Q: What surface of this Aspergillaceae endo-chitosanase does the minibinder cover?

Target: MPIKNFASCLALSLAVCGTAMGQKVNGADYNKPDGGPPAKFFQASSSIPVAAIQAAAAKASKVPSHATYPIGQGSTKSTIHSDWAGFSEGAAFSFIADMDVDCDGLNHGCKGNPDGQKETNWGALSAYEVPFIVIPQEFLDANKGTLKGNAVAAVICNGKMFYGIFGDSNGDSPQVTGEASWLMARTCFPEEDLNGNKGHTAADVTYIVFTGDKAVLPSSALNKNYITNFDTLRSMGDSLVGALAKNLNLGGGGGNPPTTLTTTSIPEPTGGSGSCSWPGHCAGEDNHNPPLDSSEEREGQDQEEE

Starting binder: LEFLKGYRPRITKRYKVGGFIALRLFLQRKDDDDEDNGEVRFFLFDLKTGELTELTEEEFLEYRDAYNRQ

Predicted complex (target, then binder):
Amino acid sequence: MPIKNFASCLALSLAVCGTAMGQKVNGADYNKPDGGPPAKFFQASSSIPVAAIQAAAAKASKVPSHATYPIGQGSTKSTIHSDWAGFSEGAAFSFIADMDVDCDGLNHGCKGNPDGQKETNWGALSAYEVPFIVIPQEFLDANKGTLKGNAVAAVICNGKMFYGIFGDSNGDSPQVTGEASWLMARTCFPEEDLNGNKGHTAADVTYIVFTGDKAVLPSSALNKNYITNFDTLRSMGDSLVGALAKNLNLGGGGGNPPTTLTTTSIPEPTGGSGSCSWPGHCAGEDNHNPPLDSSEEREGQDQEEE
Amino acid sequence: LEFLKGYRPRITKRYKVGGFIALRLFLQRKDDDDEDNGEVRFFLFDLKTGELTELTEEEFLEYRDAYNRQ
Repeated sequence: MPIKNFASCLALSLAVCGTAMGQKVNGADYNKPDGGPPAKFFQASSSIPVAAIQAAAAKASKVPSHATYPIGQGSTKSTIHSDWAGFSEGAAFSFIADMDVDCDGLNHGCKGNPDGQKETNWGALSAYEVPFIVIPQEFLDANKGTLKGNAVAAVICNGKMFYGIFGDSNGDSPQVTGEASWLMARTCFPEEDLNGNKGHTAADVTYIVFTGDKAVLPSSALNKNYITNFDTLRSMGDSLVGALAKNLNLGGGGGNPPTTLTTTSIPEPTGGSGSCSWPGHCAGEDNHNPPLDSSEEREGQDQEEE
Repeated sequence: LEFLKGYRPRITKRYKVGGFIALRLFLQRKDDDDEDNGEVRFFLFDLKTGELTELTEEEFLEYRDAYNRQ
């Protein structure tokens, strides 16, 4: 009997199989409110300088048209910034907001989602299996040439970065920002028991959405309902965020985070009158019900009903 | 539309395609205090004429798909 077959058994050492490698999944196995993909399937590489990127996002100042939205029912607003939109690689929009749960799509009947719609913009994504973010429809309309459906996104929450896709739009009246799928929200804030009727109210979540056709998660890794390959999501995310960090001159692959950026604390959201969890929005429900009189249009904005 | 009489309509989704906006409306009855209790209907708004005509859900999704191809 050839002993070389035992060398193949040595290759069966579990570390060689690289459990993170080739995260091809049957998405339906993860289509469960408490049994979604583990966070490591879509978490950024440890080489990504997350804190430095978060600090850079907090300093963003360039405002494209149609970029400012409420983050729920109070007076607090979030502005989508274009400071990074001009890069040749890793171009992105960024904003800081709260995080409400979106269950539209395959899981429209999730807890707290009584008026849920059965589809998402580019399919019927599983909110339990797909880490997706939501962008206001008006912003999508204004940026259709560059902001693409299923584009890779990066979310910084609780000091960690997770990858997702731009999977749905907010078409409410008024439109709001600061929304992510059930999976993303519960991965970001696992101790808050978030649901369609209970969001994370502090405005301390950084959203980064990459632009251009090269940022779009391919159909080899995504179908109508599910991500089918999380390694593709992570690889694209690490590449896009890595290019972004390089353009920002942040410590890239293999470098330590720059200590000189620590002379200022990581800024809490201090825009406007309130700190995070804006008093009007702490633990408040912000899902699909009318926050105000349904006839209360955003007069003085673009008349999207033109 | 006469059917909308008695409701507080709320836009929950919109897609602009050409001279039209396809709308998803949540229709809450004015005589019902439960904000979660209502029905969903779909409409096409003609931007030039201001006319509103009803869509099926399937027709609404065709407008979503047309929007995505723009």

A: Mostly polar loops around the target's Asp115 to Gly123, a helical patch near Gln137, and the stretch from Asp168 onward. All structures and binding outcomes here are computed, not measured.

Q: The first mutant is L61F, in the binder's second helix, where Leu61 rests against the target's Glu119. What happens?

A: Predicted binding is about the same, so the parent, the best design so far, stays. Phe61 also reaches the target's Gln117, but binder Lys13 loses a hydrogen bond to Ser169, perhaps cancelling any gain.

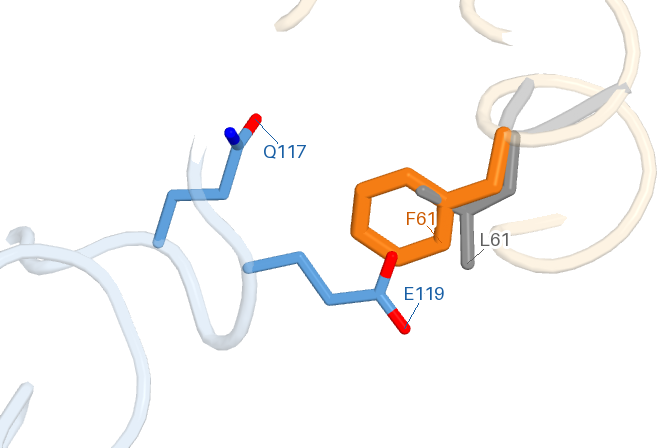
L61F near Gln117 and Glu119, with the old side chain gray, the new one orange and target residues blue. The close-ups each come from a single predicted structure, whose polar contacts are dashed; the text goes by what most predictions agree on, which may be fewer bonds.

Q: What about L47K with Y67I? Loop residue Leu47 has no steady contact, while helical Tyr67 hydrogen-bonds to the target's Gln137 and Asp141 and touches Lys144.

A: The pair is expected to hurt badly and is dropped. Ile67 keeps only the Lys144 contacts, and Lys47 grazes the target's His288. Losing tyrosine's ring and hydroxyl is the likelier cause, though neither replacement is tested alone.

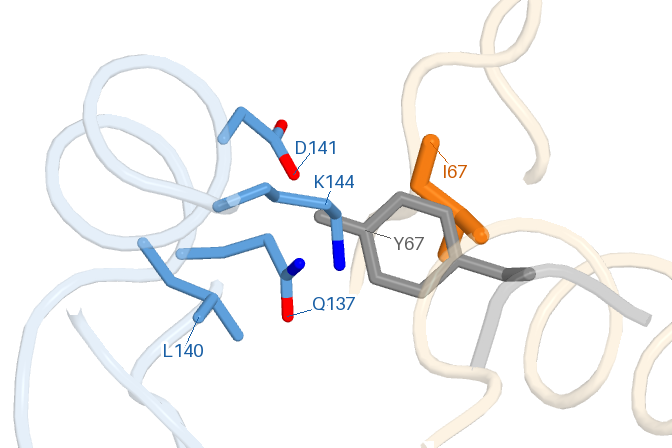
Y67I with Gln137, Leu140, Asp141 and Lys144.

Q: Phe26, in the binder's second strand, lies against the target's Asp115. How does F26R fare?

A: It is expected to make little difference, and Phe26 stays. Arg26 forms a salt bridge with Asp115, but binder Arg24 loses its hydrogen bond to that residue's backbone, so the effects may offset.

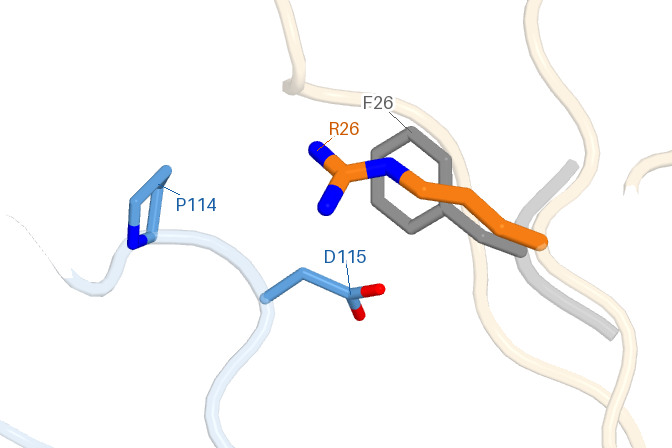
F26R beside Pro114 and Asp115.

Q: And L61H, replacing the leucine against the target's Glu119?

A: That is expected to hurt, so Leu61 remains. Histidine still touches Glu119, while binder Arg64 loses a hydrogen bond to the Gly123 backbone. A small polar ring may pack less well here.

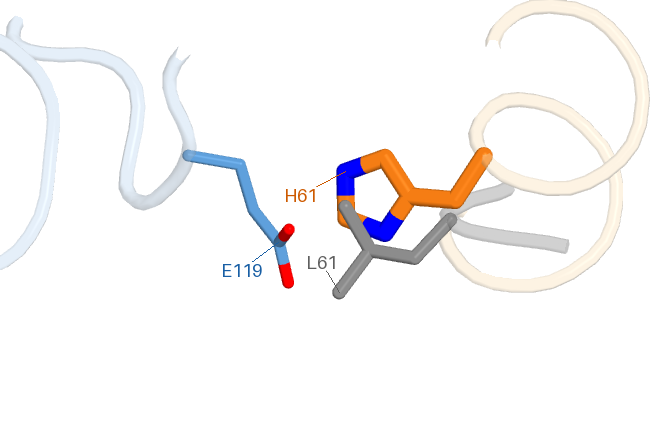
L61H next to Glu119.

Q: In the binder's first strand, Tyr15 packs against the target's Asn121 and Gln137 and hydrogen-bonds to Asn121. What does Y15F do?

A: Removing the hydroxyl is expected to help, and this becomes the parent. Phe15 keeps both packing contacts without the hydrogen bond. Possibly that bond does not repay the cost of stripping water from the hydroxyl.

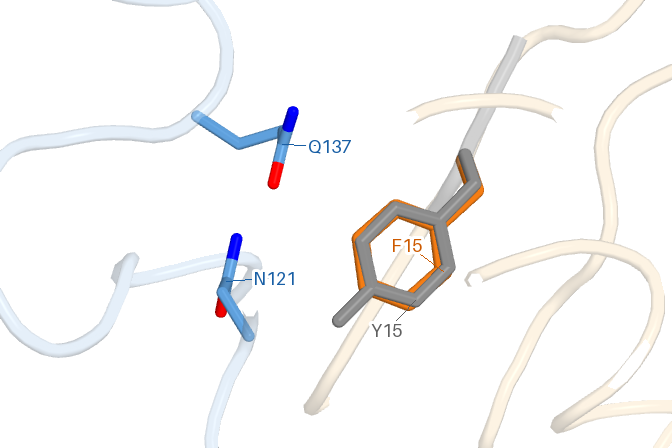
Y15F with Asn121 and Gln137.

Q: Next door, Arg14 touches the target's Gln137 and hydrogen-bonds to the backbone of Gly171 and Asp172. What of R14L?

A: Leucine is expected to help and is carried forward. It packs against Gln137 and Gly171, and binder Thr12 gains a hydrogen bond from its backbone to Gln117. A nonpolar side chain probably lets this strand settle more comfortably.

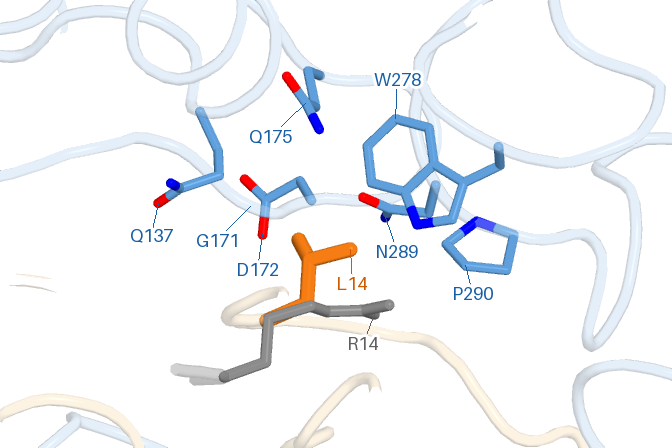
R14L near Gln137, Gly171, Asp172 and Gln175.

Q: Phe15 rests on the target's Asn121 and Gln137. What if F15Y restores the hydroxyl?

A: The reversal is expected to hurt greatly, so Phe15 stays. Tyr15 now only brushes those residues and does not regain its hydrogen bond. Both comparisons suggest that the hydroxyl fits poorly here.

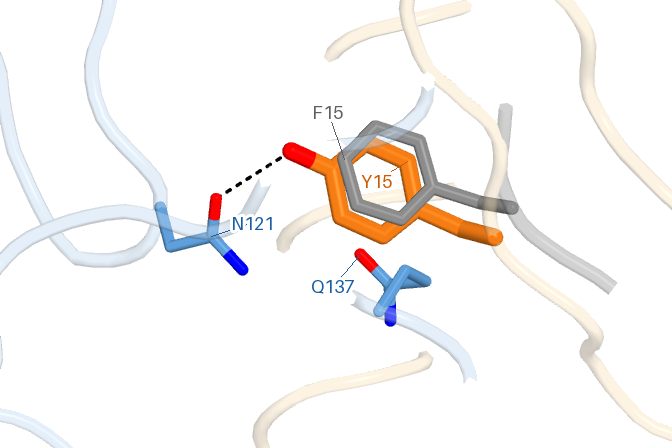
F15Y beside Asn121 and Gln137.

Q: How about G38A, at a binder loop position with no steady target contact?

A: Binding is predicted to be essentially unchanged, and the parent stands. Alanine makes no lasting contact either.

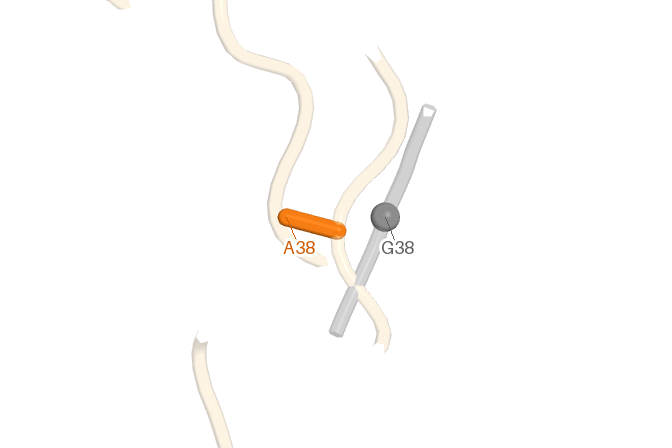
G38A, with no target residue close enough to draw.

Q: Now take L14F with L61Y. Leu14 packs on the target's Gln137 and Gly171, and Leu61 on Glu119.

A: Together they are expected to help, giving a new parent. Phe14 extends to the target's Gln175, while Tyr61 stays on Glu119. Binder Lys13 gains a backbone hydrogen bond with Gly171, and binder Glu57 meets Lys118. Broader aromatic packing may be responsible, but the credit cannot be divided. Arg64's bond to Gly123 is lost here too, so that loss alone probably does not explain L61H.

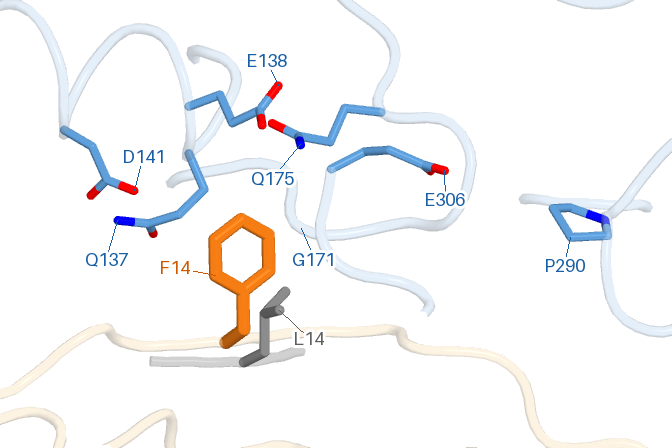
L14F near Gln137, Glu138, Gly171 and Gln175.

Q: What about T12V with G50N, both in binder strands? Thr12's backbone hydrogen-bonds to the target's Gln117, and Gly50 has no steady contact.

A: They are expected neither to help nor to hurt, and are not kept. Val12 lightly touches the target's Gln117, Gly171 and Asp172, while Asn50 finds no partner. The lost hydrogen bond may matter little.

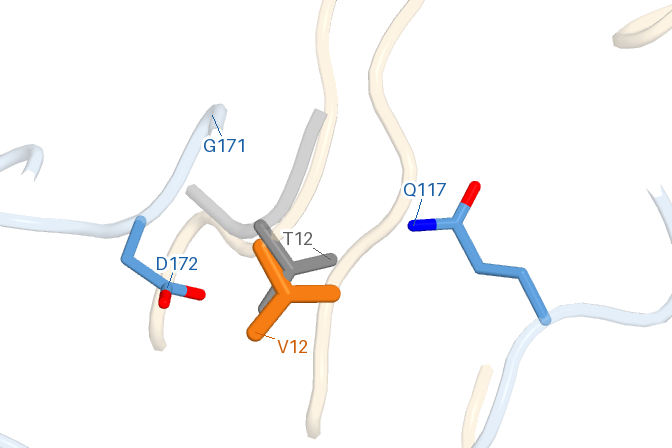
T12V with Gln117, Gly171 and Asp172.

Q: And F14R with R64E? Phe14 covers the target's Gln137, Gly171 and Gln175. Helical Arg64 forms a salt bridge with Glu119 and hydrogen-bonds to the backbone of Thr120 and Asn121.

A: This is expected to hurt severely, and the parent is retained. No reliable binding arrangement emerges, so new contacts cannot be read. Either replacement could contribute: one removes aromatic packing, and the other puts negative charge near Glu119.

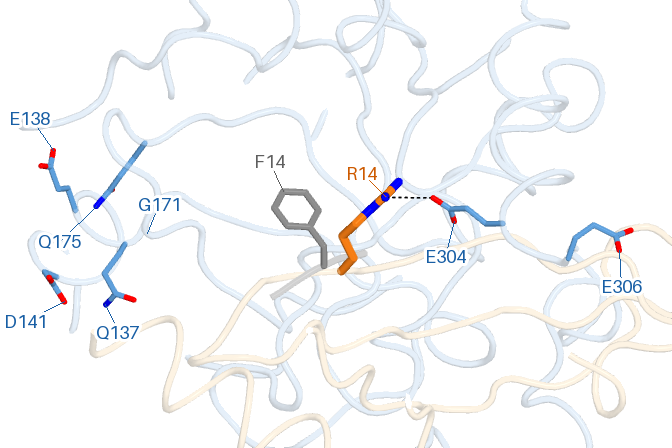
F14R near Gln137, Glu138, Asp141 and Gln175.

Q: Suppose R64E comes with K5R instead. Arg64 grips the target's Glu119 loop, while Lys5, in the first helix, has no steady contact.

A: Again the mutant is expected to hurt greatly and is set aside. The binder sits differently, with neither new residue in steady contact. Since K5R is conservative and off the interface, the charge reversal is the likely cause.

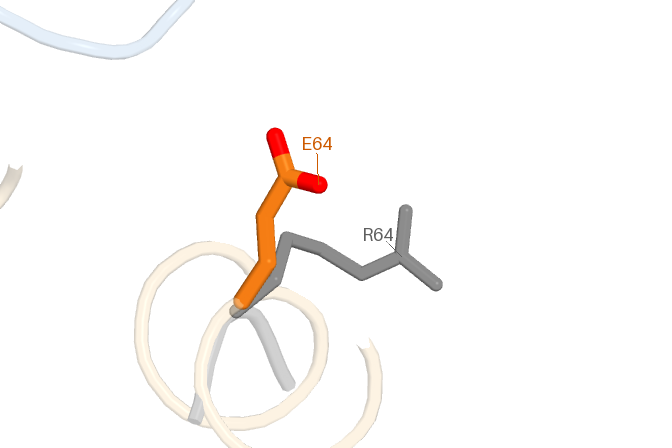
R64E, with the old binder overlaid on the new pose and no target residue near enough to draw.

Q: What of K30Q with R64N? Loop residue Lys30 has no steady contact, and Arg64 holds the target's Glu119, Thr120 and Asn121.

A: The pair is expected to hurt heavily, leaving the parent in place. The binder's placement becomes uncertain. Asparagine is neutral and short, which suggests that arginine's charge and reach matter beyond avoiding repulsion, although K30Q is not separately excluded.

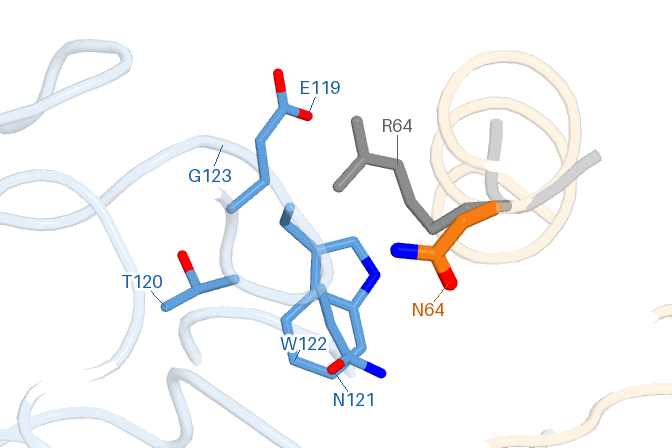
R64N overlaid on the parent's pose, beside Glu119 through Gly123.

Q: And F14T with Y67R? Phe14 packs on the target's Gln137, Gly171 and Gln175. Tyr67 hydrogen-bonds to Gln137 and Asp141 and lies against Leu140 and Lys144.

A: These are expected to hurt sharply and are not adopted. No trustworthy pose results. Losing both rings plausibly strips the packing around Gln137, but their shares are unknown.

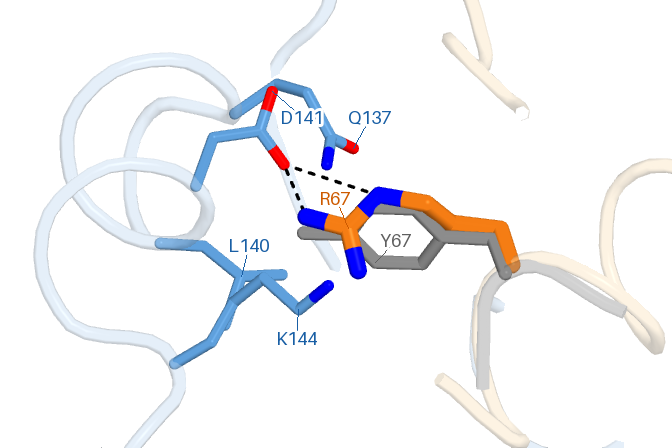
Y67R with Gln137, Leu140, Asp141 and Lys144.

Q: Which design comes out best?

A: The one with Phe14, Phe15 and Tyr61, predicted to bind far better than the start through a confidently modelled interface.

Final binder: LEFLKGYRPRITKFFKVGGFIALRLFLQRKDDDDEDNGEVRFFLFDLKTGELTELTEEEFYEYRDAYNRQ

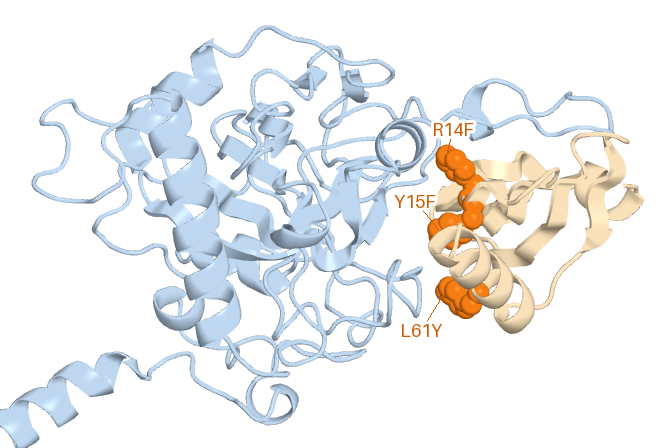
The final complex, with the target pale blue, the binder pale orange and the changed side chains as orange spheres.

Q: What does this target want from a binder?

A: The predictions favor nonpolar packing at binder positions 14 and 15, around the target's Gln137: leucine or phenylalanine at 14, and phenylalanine at 15. They also favor keeping Arg64 against the Glu119 loop and Tyr67 against the target's helix, though that evidence comes from paired replacements. Position 61 accepts leucine or phenylalanine, or tyrosine alongside Phe14. Binder Lys13, paired with the target's Asp168, and Asn68, against Trp122, also carry the modelled interface but are never varied.

The predictions argue against tyrosine at 15, histidine at 61, arginine at 14, and acidic or short side chains at 64. Even on this polar surface, an extra salt bridge or hydrogen bond does not guarantee better predicted binding.